# Side-chain swaps in an antibody Fv against a DUF4845 protein

The target was a DUF4845 domain-containing protein, possibly a single domain of it, from an unclassified Acidobacteriota bacterium.

Target sequence: MKVLIKLLIVALIANGTWRVGTAYMSYYKFKDAVRETTQHRGTKSDAQIHDRVFELANEYDIPVTDENLTITRQEDHTIVDGSYIQPIDIVPTFRYNWPFKVHIDTFVDGGPLPTVR

Starting Fv: VH: EVQLQESGPSLVKPSQTLSLTCSVTGDEVSSGRWSWIRKFPGNKLEYMGYINFIGNTNYHPSLKSRISITRDTSKNQYYLQLNSVTTEDTATYYCARRSLMYWGQGTSVTVSS VL: DIVLTQSPATLSVTPGDSVSLSCRASQSVSRNLHWYQQKSHESPRLLIKYASSLESGIPSRFSGSGSGTDFTLSINSVETEDFGMYFCQQRSVRLVTFGGGTKLEIK

Predicted structure:
Amino acid sequence: MKVLIKLLIVALIANGTWRVGTAYMSYYKFKDAVRETTQHRGTKSDAQIHDRVFELANEYDIPVTDENLTITRQEDHTIVDGSYIQPIDIVPTFRYNWPFKVHIDTFVDGGPLPTVR
Amino acid sequence: EVQLQESGPSLVKPSQTLSLTCSVTGDEVSSGRWSWIRKFPGNKLEYMGYINFIGNTNYHPSLKSRISITRDTSKNQYYLQLNSVTTEDTATYYCARRSLMYWGQGTSVTVSS
Amino acid sequence: DIVLTQSPATLSVTPGDSVSLSCRASQSVSRNLHWYQQKSHESPRLLIKYASSLESGIPSRFSGSGSGTDFTLSINSVETEDFGMYFCQQRSVRLVTFGGGTKLEIK
């Protein structure tokens, strides 16, 4: 009885750690891919960059929409800003709504020359 | 360029397991999301599910009890298994990638006695 | 579930006609609505992504419009190679669904 309870507790902790770990892996892979896309935007329109960012979110299982993620072009920067909630079942009876914040500010290739300051 | 090719039997008997392979070139199945879609007679499309870059899966609710999607990263392949098939599972099966931008050629599967 | 309703089910036209295909969603999908073409014995081909963005290599006679729940695919001056099935698709993070399809056929 006590040994079985200990094995169950260890299994629950391992499962919870794995679920949180995979959520963070998805988050970081998404951020890296978005950063690369915005750095190398080339001649892409704002709509093309927007479409690519949301395509990447789909690829990495990131639950974002137009309502919680925005893409702003500035002179020599592209800013991707937003947040999302990833529900994580830590254990079968407990779900934690894990908040993730996305903020990516990149200097785009071929942007304006730096200003002297 | 990404290329996908489905392979497997064209005829399966009712109550058996349908097993299909998608062979991938030009990308790695260890990255992104890899999907299975089927087209029924009558031109209706159904998204069956996917396996993602971690190896986690997500399935259409109506199929969840009998579908399995797996992969072999060393062979650069991913697989569909559909258990306990019926004649209603007769369809053309496609594998697809990158928000369904790249599709295989499709493989026709008939379920009959 | 997000249900996509395409209309009409069949559209008979003569080459050179301009046509519009409709897709209505049961709830808002914002701009996350995509259009595919499937000709006989071929795999589906992506035409329009995110309601209005033309996919690379697709002729400019194809265009898309709409947001929210009502979407339209337009073909200006239909050519003989355009006949076949057309599907709309939504891509929420949790669920992908397809419309029932519109068959574009020669009159």
């Amino acid at each position: 009885m006590k040994v079985l309870i200990k094995l169950l507790i260890v299994a629950l902790i391992a499962n919870g750690t794995w679920r949180v770990g995979t959520a963070y892996m998805s988050y970081y892979k998404f951020k890296d891919a978005v950063r690369e896309t915005t750095q190398h935007r080339g001649t892409k329109s704002d709509a093309q960059i927007h479409d690519r960012v949301f395509e990447l979110a789909n690829e990495y299982d990131i639950p974002v929409t137009d309502e919680n993620l925005t893409i702003t072009r500035q002179e020599d920067h592209t800013i991707v800003d937003g947040s999302y909630i990833q529900p994580i079942d830590i254990v079968p009876t407990f779900r934690y709504n894990w908040p993730f914040k996305v903020h990516i500010d990149t200097f785009v290739d071929g942007g304006p020359l730096p200003t002297v300051r | 360029e990404v290329q996908l090719q489905e392979s497997g039997p064209s005829l399966v008997k009712p109550s058996q397991t349908l097993s299909l392979t998608c062979s991938v070139t030009g990308d790695e199945v260890s990255s992104g999301r890899w999907s299975w879609i089927r087209k029924f007679p009558g031109n209706k499309l159904e998204y069956m599910g996917y396996i993602n870059f971690i190896g986690n899966t997500n399935y259409h609710p109506s199929l969840k009890s009998r579908i399995s999607i797996t992969r072999d990263t060393s062979k650069n392949q991913y697989y569909l298994q559909l258990n306990s098939v019926t004649t209603e599972d007769t369809a053309t099966y496609y594998c697809a990638r990158r928000s369904l931008m790249y599709w295989g050629q499709g493989t026709s599967v008939t379920v009959s006695s | 579930d997000i249900v996509l309703t395409q209309s009409p089910a069949t559209l008979s036209v003569t080459p050179g006609d301009s046509v519009s295909l409709s897709c209505r969603a049961s709830q808002s999908v914002s701009r996350n609505l995509h259009w595919y073409q499937q000709k006989s014995h071929e795999s589906p081909r992506l035409l329009i992504k995110y309601a209005s963005s033309l996919e690379s290599g697709i002729p400019s006679r194809f265009s898309g419009s709409g947001s929210g729940t009502d979407f339209t695919l337009s073909i200006n001056s239909v050519e003989t190679e355009d006949f076949g099935m057309y599907f709309c698709q939504q891509r929420s993070v949790r669920l992908v669904t397809f419309g029932g399809g519109t068959k574009l056929e020669i009159k």

The site comprised a helical face from Trp18 to Lys29, an acidic helix from His50 to Tyr60, and the following loop, Asp61 to Glu67. Antibody residues are labelled heavy or light and numbered sequentially along each chain; all others belong to the target. All structures and binding outcomes were computer predictions, not measurements. Each mutant was built on and compared with the baseline, the best design up to that point.

## The acidic helix and adjoining loop

Mutant 1 combined heavy Asn52→Tyr with light Tyr50→Trp. The asparagine had hydrogen-bonded to Asp61, while the tyrosine had rested against Asp51 and Phe54 and bonded to the Glu55 backbone. Predicted affinity decreased sharply, and no reliable pose emerged. Either larger ring may have crowded out a hydrogen bond.

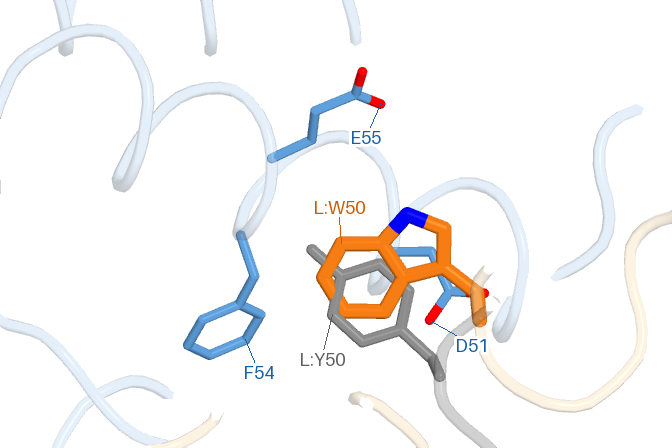
Light Tyr50→Trp beside Asp51, Phe54 and Glu55, with the old side chain gray, the new one orange and target residues blue. Dashes in these pictures mark polar contacts in a single prediction; only those that persist from model to model count as bonds in the text.

Mutant 2 carried heavy Arg98→Gly and light Arg91→Gln. Heavy Arg98 had lain near the like-charged target Arg52, and light Arg91 had grazed Asn58. It ranked better and became the baseline. The glycine made no lasting contact, and the glutamine packed against Asn58. Relief of charge repulsion, closer packing or both could explain the gain.

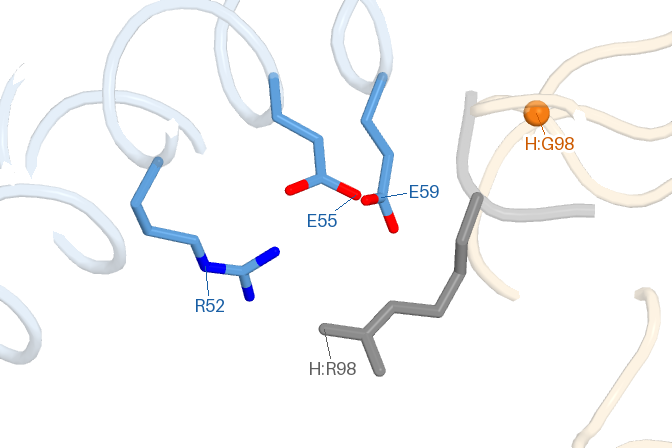
Heavy Arg98→Gly with target Arg52, Glu55 and Glu59.

Mutant 3 paired heavy Tyr50→Phe with light Tyr50→Ile. The heavy tyrosine had packed against and hydrogen-bonded to Asp61; the light one had contacted Asp51 and the Glu55 backbone. The pair ranked far worse and could not be placed with confidence. Both swaps removed a hydroxyl, plausibly a valuable hydrogen-bond donor on this oxygen-rich surface.

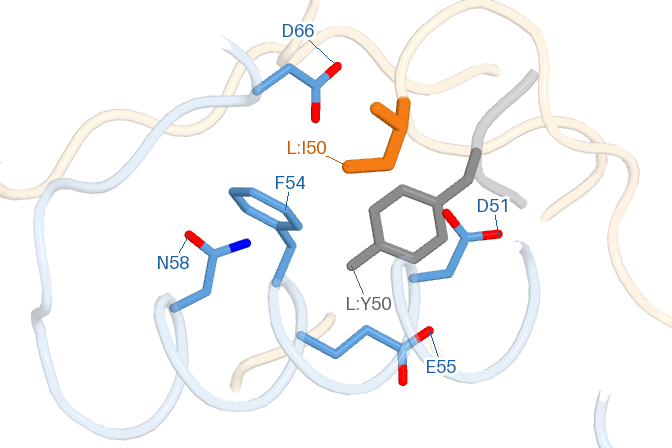
Light Tyr50→Ile with Asp51, Phe54, Glu55, Asn58 and Asp66.

In mutant 4, light Ser30→Gly removed a hydrogen-bond partner of Asp66, and light Arg94→Phe replaced a residue that only brushed Gln86. Predicted affinity increased, and both swaps were kept. The glycine had no stable contact, the phenylalanine skimmed Asp61, Pro63 and Gln86, and heavy Asn52 gained packing against Asp61. These modest changes did not clearly account for the improvement.

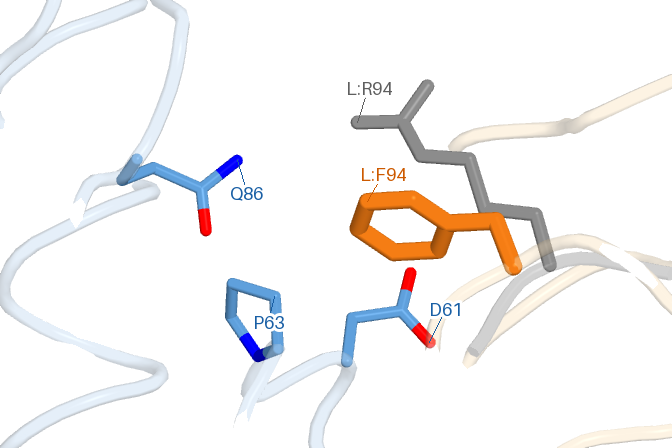
Light Arg94→Phe with Asp61, Pro63 and Gln86.

## The Trp18–Lys29 face and the acidic stretch

Mutant 5 introduced heavy Phe53→Leu and light Phe94→Ser. The heavy ring had nestled among Met25, Ser26, Lys29 and Tyr60, whereas the light ring had only glancing contacts. It ranked far below the baseline. The leucine reached just Lys29 and Tyr60, and the serine held no contact. Lost packing at Met25 and Ser26 was a likely cause, although the swaps were not separated.

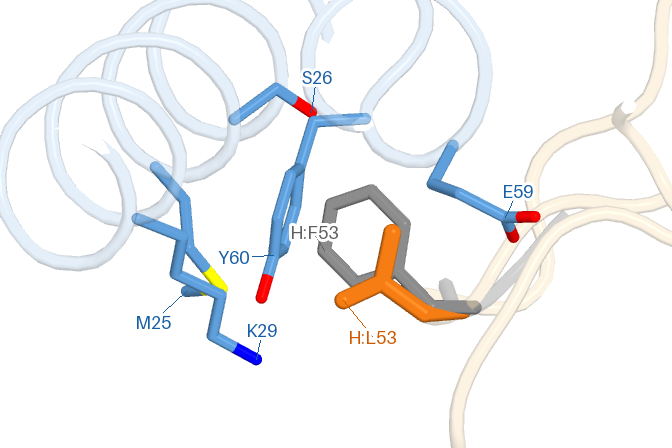
Heavy Phe53→Leu with Met25, Ser26, Lys29, Glu59 and Tyr60.

Mutant 6 joined heavy Ile54→Tyr, at a residue touching Thr22 and Met25, to light Lys49→Ala, at a framework residue salt-bridged to Glu55. A large decrease in predicted affinity followed, leaving the pose uncertain. Alanine could not supply the salt bridge, and the polar tyrosine may have fitted poorly.

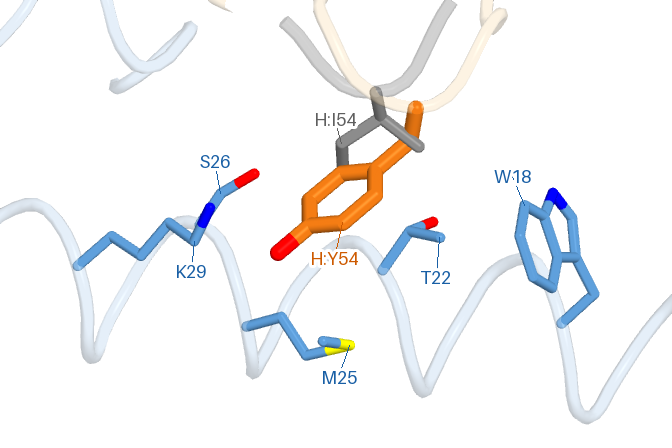
Heavy Ile54→Tyr with Trp18, Thr22, Met25, Ser26 and Lys29.

Mutant 7 contained heavy Gly98→His and light Tyr50→Asp. The glycine had no regular partner, while the tyrosine had lain against Asp51, Phe54 and Glu55. This combination ranked far worse, with no dependable pose. Aspartate would have lost the ring's packing and put negative charge beside acidic residues, though the histidine may also have contributed.

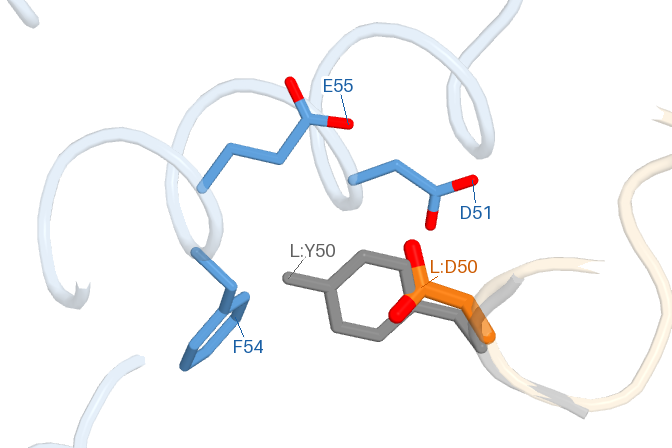
Light Tyr50→Asp overlaid on the earlier design's pose, with Asp51, Phe54 and Glu55.

Mutant 8 made the heavy swaps Arg33→Gly and Ile54→Thr. The arginine had salt-bridged Asp61, packed against Asn58 and bonded to its backbone; the isoleucine had covered Thr22 and Met25. Predicted affinity decreased steeply, and the complex had no trustworthy arrangement. Losing a charge pair, nonpolar surface or both was probably responsible.

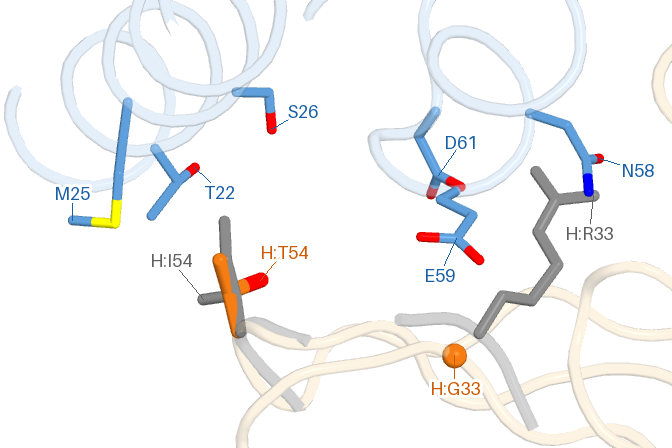
Heavy Arg33→Gly and Ile54→Thr overlaid on the earlier design's pose, with Thr22, Met25, Ser26, Asn58, Glu59 and Asp61.

Mutant 9 combined heavy Ile54→Leu, at the Thr22 and Met25 contact, with light Phe94→Leu, where the ring had skimmed Asp61, Pro63 and Gln86. It ranked about level, so the baseline stood. Heavy Leu54 kept the same partners, and light Leu94 packed against Asp61 and Pro63. Any gain may have been offset elsewhere, as heavy Arg33 lost its bond to the Asn58 backbone and heavy Asn52 its packing against Asp61.

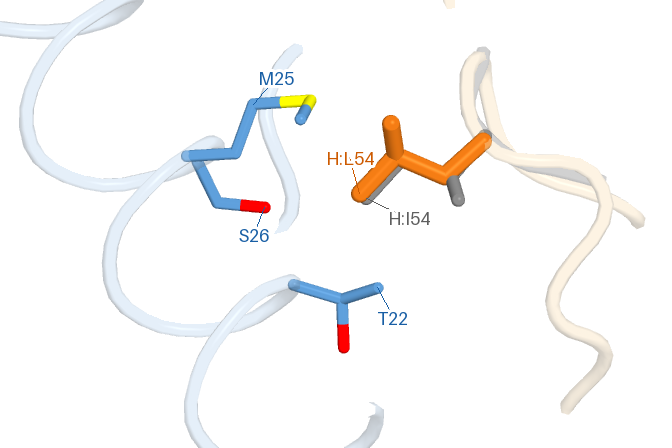
Heavy Ile54→Leu with Thr22, Met25 and Ser26.

Mutant 10 carried heavy Gly32→Asp and heavy Ser99→Gly, at residues that had lightly touched Glu59 and Asn58, respectively. It ranked far worse and yielded no credible pose. The aspartate may have repelled Glu59, and removing or adding a glycine could have reshaped either loop.

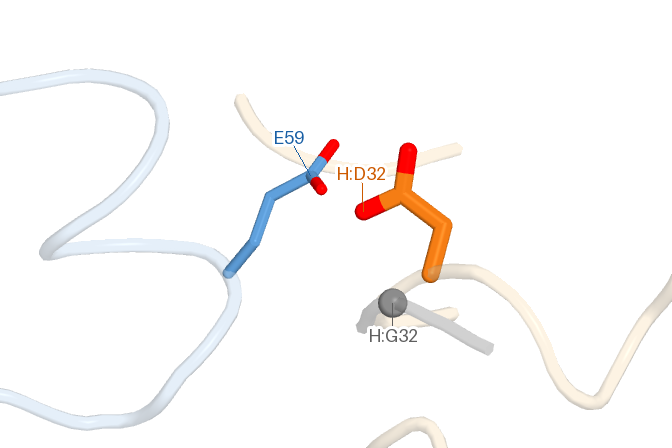
Heavy Gly32→Asp overlaid on the earlier design's pose, with Glu59.

Mutant 11 paired heavy Ile54→Phe, again facing Thr22 and Met25, with heavy Ser99→Ala, at the fringe of Asn58. Predicted affinity was essentially unchanged, and neither swap was retained. The phenylalanine preserved the packing, suggesting room for a nonpolar ring. The alanine packed against Asn58 and bonded to it through its backbone, and heavy Asn56 gained hydrogen bonds to Trp18 and Thr22. Heavy Arg33 and Asn52 lost the same contacts as in mutant 9.

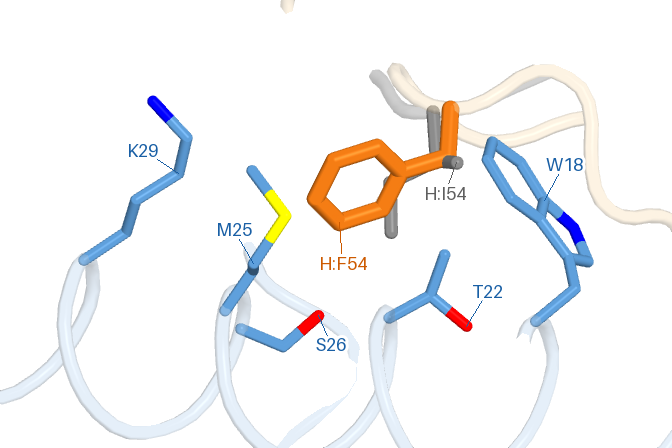
Heavy Ile54→Phe with Trp18, Thr22, Met25, Ser26 and Lys29.

## The CDR3 loops and flanking contacts

Mutant 12 had only light Phe94→Pro, replacing the ring that grazed Asp61, Pro63 and Gln86. It ranked better and was adopted as the baseline. The proline made no persistent contact, and heavy Arg33 and Asn52 again shed those contacts. However, light Asn32 and Gln91 gained hydrogen bonds to the backbones of Val64 and Phe54, respectively, and light Val93 packed against Asp61. Proline restricts backbone motion and may have settled CDR-L3 into a better fit.

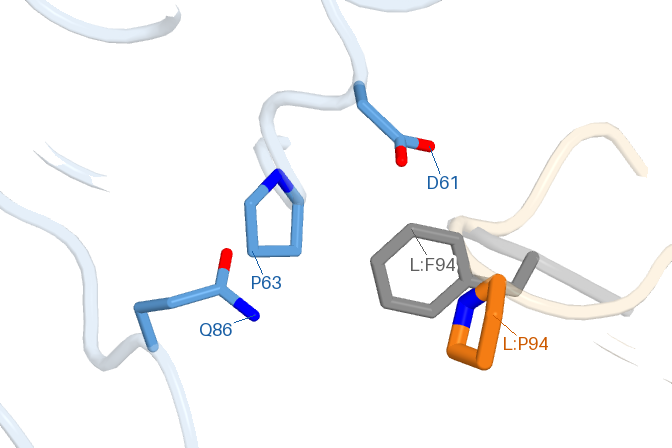
Light Phe94→Pro with Asp61, Pro63 and Gln86.

In mutant 13, heavy Phe53→Lys replaced the ring lying among Met25, Ser26, Lys29 and Tyr60. Predicted affinity decreased greatly. The lysine touched only Tyr60, albeit with a hydrogen bond, and light Val93 lost contact with Ile62. As with leucine, the patch probably lacked a broad aromatic face; repulsion from Lys29 may have added to the cost.

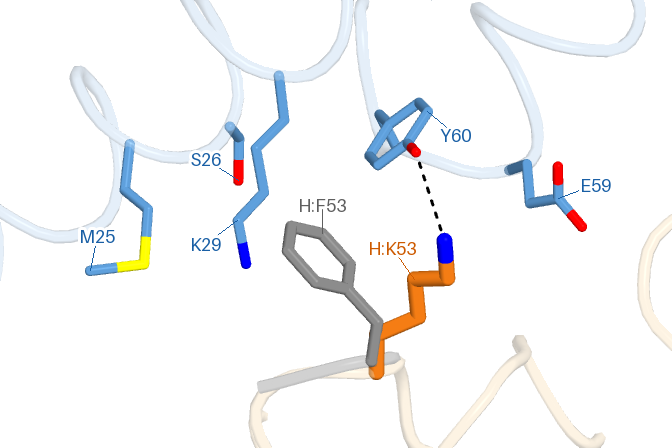
Heavy Phe53→Lys with Met25, Ser26, Lys29, Glu59 and Tyr60.

Mutant 14, light Arg31→Ser, shortened a residue that had packed against and hydrogen-bonded to His50 and Asp66. Its rank scarcely moved, and the arginine stayed. The serine lost His50 but bonded to Asp66 through both backbone and side chain, which apparently sufficed.

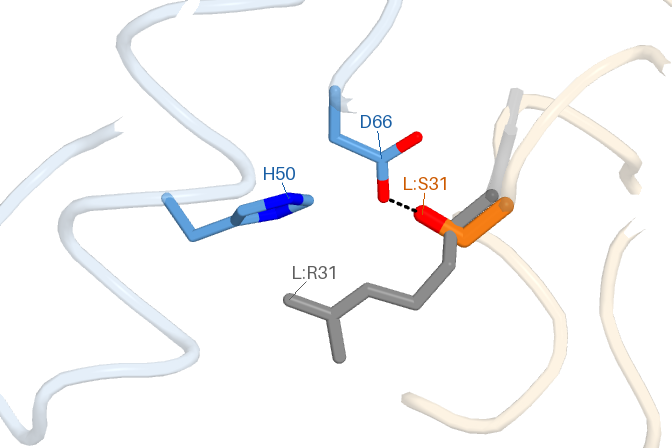
Light Arg31→Ser with His50 and Asp66.

Mutant 15 tested heavy Gly98→His alone, where the glycine now brushed Asn58. It ranked worse. The histidine only grazed Glu59, and although heavy Arg33 gained packing against Asp61, light Gln91 lost its bond to the Phe54 backbone. Since glycine had also accompanied an improvement over arginine, this position probably disfavoured bulk.

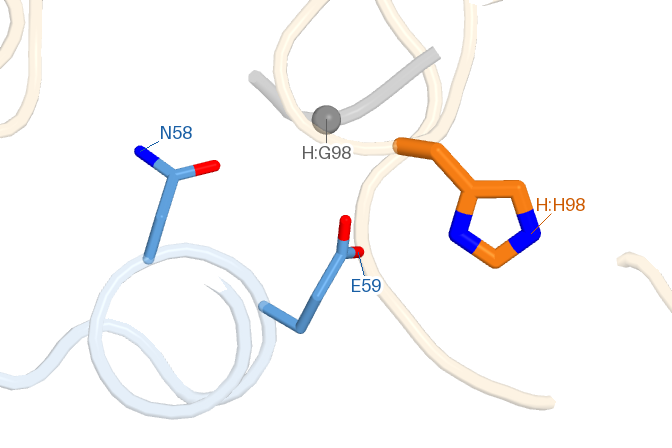
Heavy Gly98→His with Asn58 and Glu59.

## What the target favoured

Mutant 12 was the best design overall, ranking far above the start with a confidently predicted interface. It carried heavy Arg98→Gly and light Ser30→Gly, Arg91→Gln and Arg94→Pro.

Final Fv: VH: EVQLQESGPSLVKPSQTLSLTCSVTGDEVSSGRWSWIRKFPGNKLEYMGYINFIGNTNYHPSLKSRISITRDTSKNQYYLQLNSVTTEDTATYYCARGSLMYWGQGTSVTVSS VL: DIVLTQSPATLSVTPGDSVSLSCRASQSVGRNLHWYQQKSHESPRLLIKYASSLESGIPSRFSGSGSGTDFTLSINSVETEDFGMYFCQQQSVPLVTFGGGTKLEIK

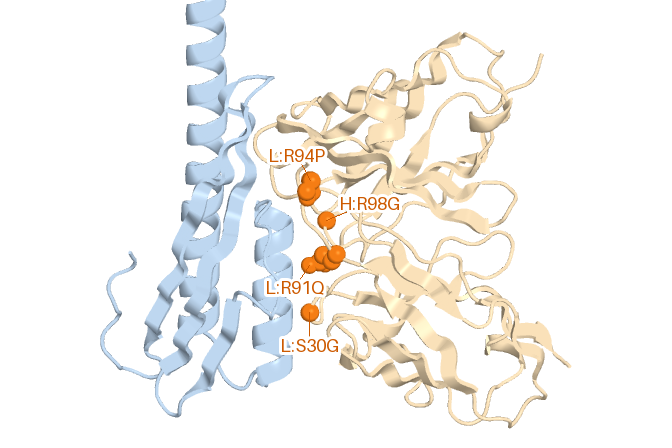
The final complex, with the target pale blue, the antibody pale orange and side chains differing from the start as orange spheres.

The predictions favoured an aromatic heavy Phe53 against Met25, Ser26, Lys29 and Tyr60, beside a nonpolar heavy residue 54, where isoleucine, leucine and phenylalanine all appeared acceptable. The acidic stretch was met by positive charges and hydrogen-bond donors: heavy Arg33, Tyr50 and Asn52 at Asp61, heavy Arg97 at Glu59, and light Tyr50 along Asp51, Phe54 and Glu55. Support for these was indirect, since heavy Arg97 was never changed and the others only in double mutants. Around them, the predictions favoured glycine at heavy 98, a neutral polar light Gln91 and a rigid light Pro94, while light 31 accepted arginine or serine.

They argued against losing the heavy Phe53 ring or placing bulk at heavy 98. More tentatively, they disfavoured replacing either chain's Tyr50, removing the salt bridges of heavy Arg33 or light Lys49, and setting like charges beside target Arg52, Asp51 or Glu59.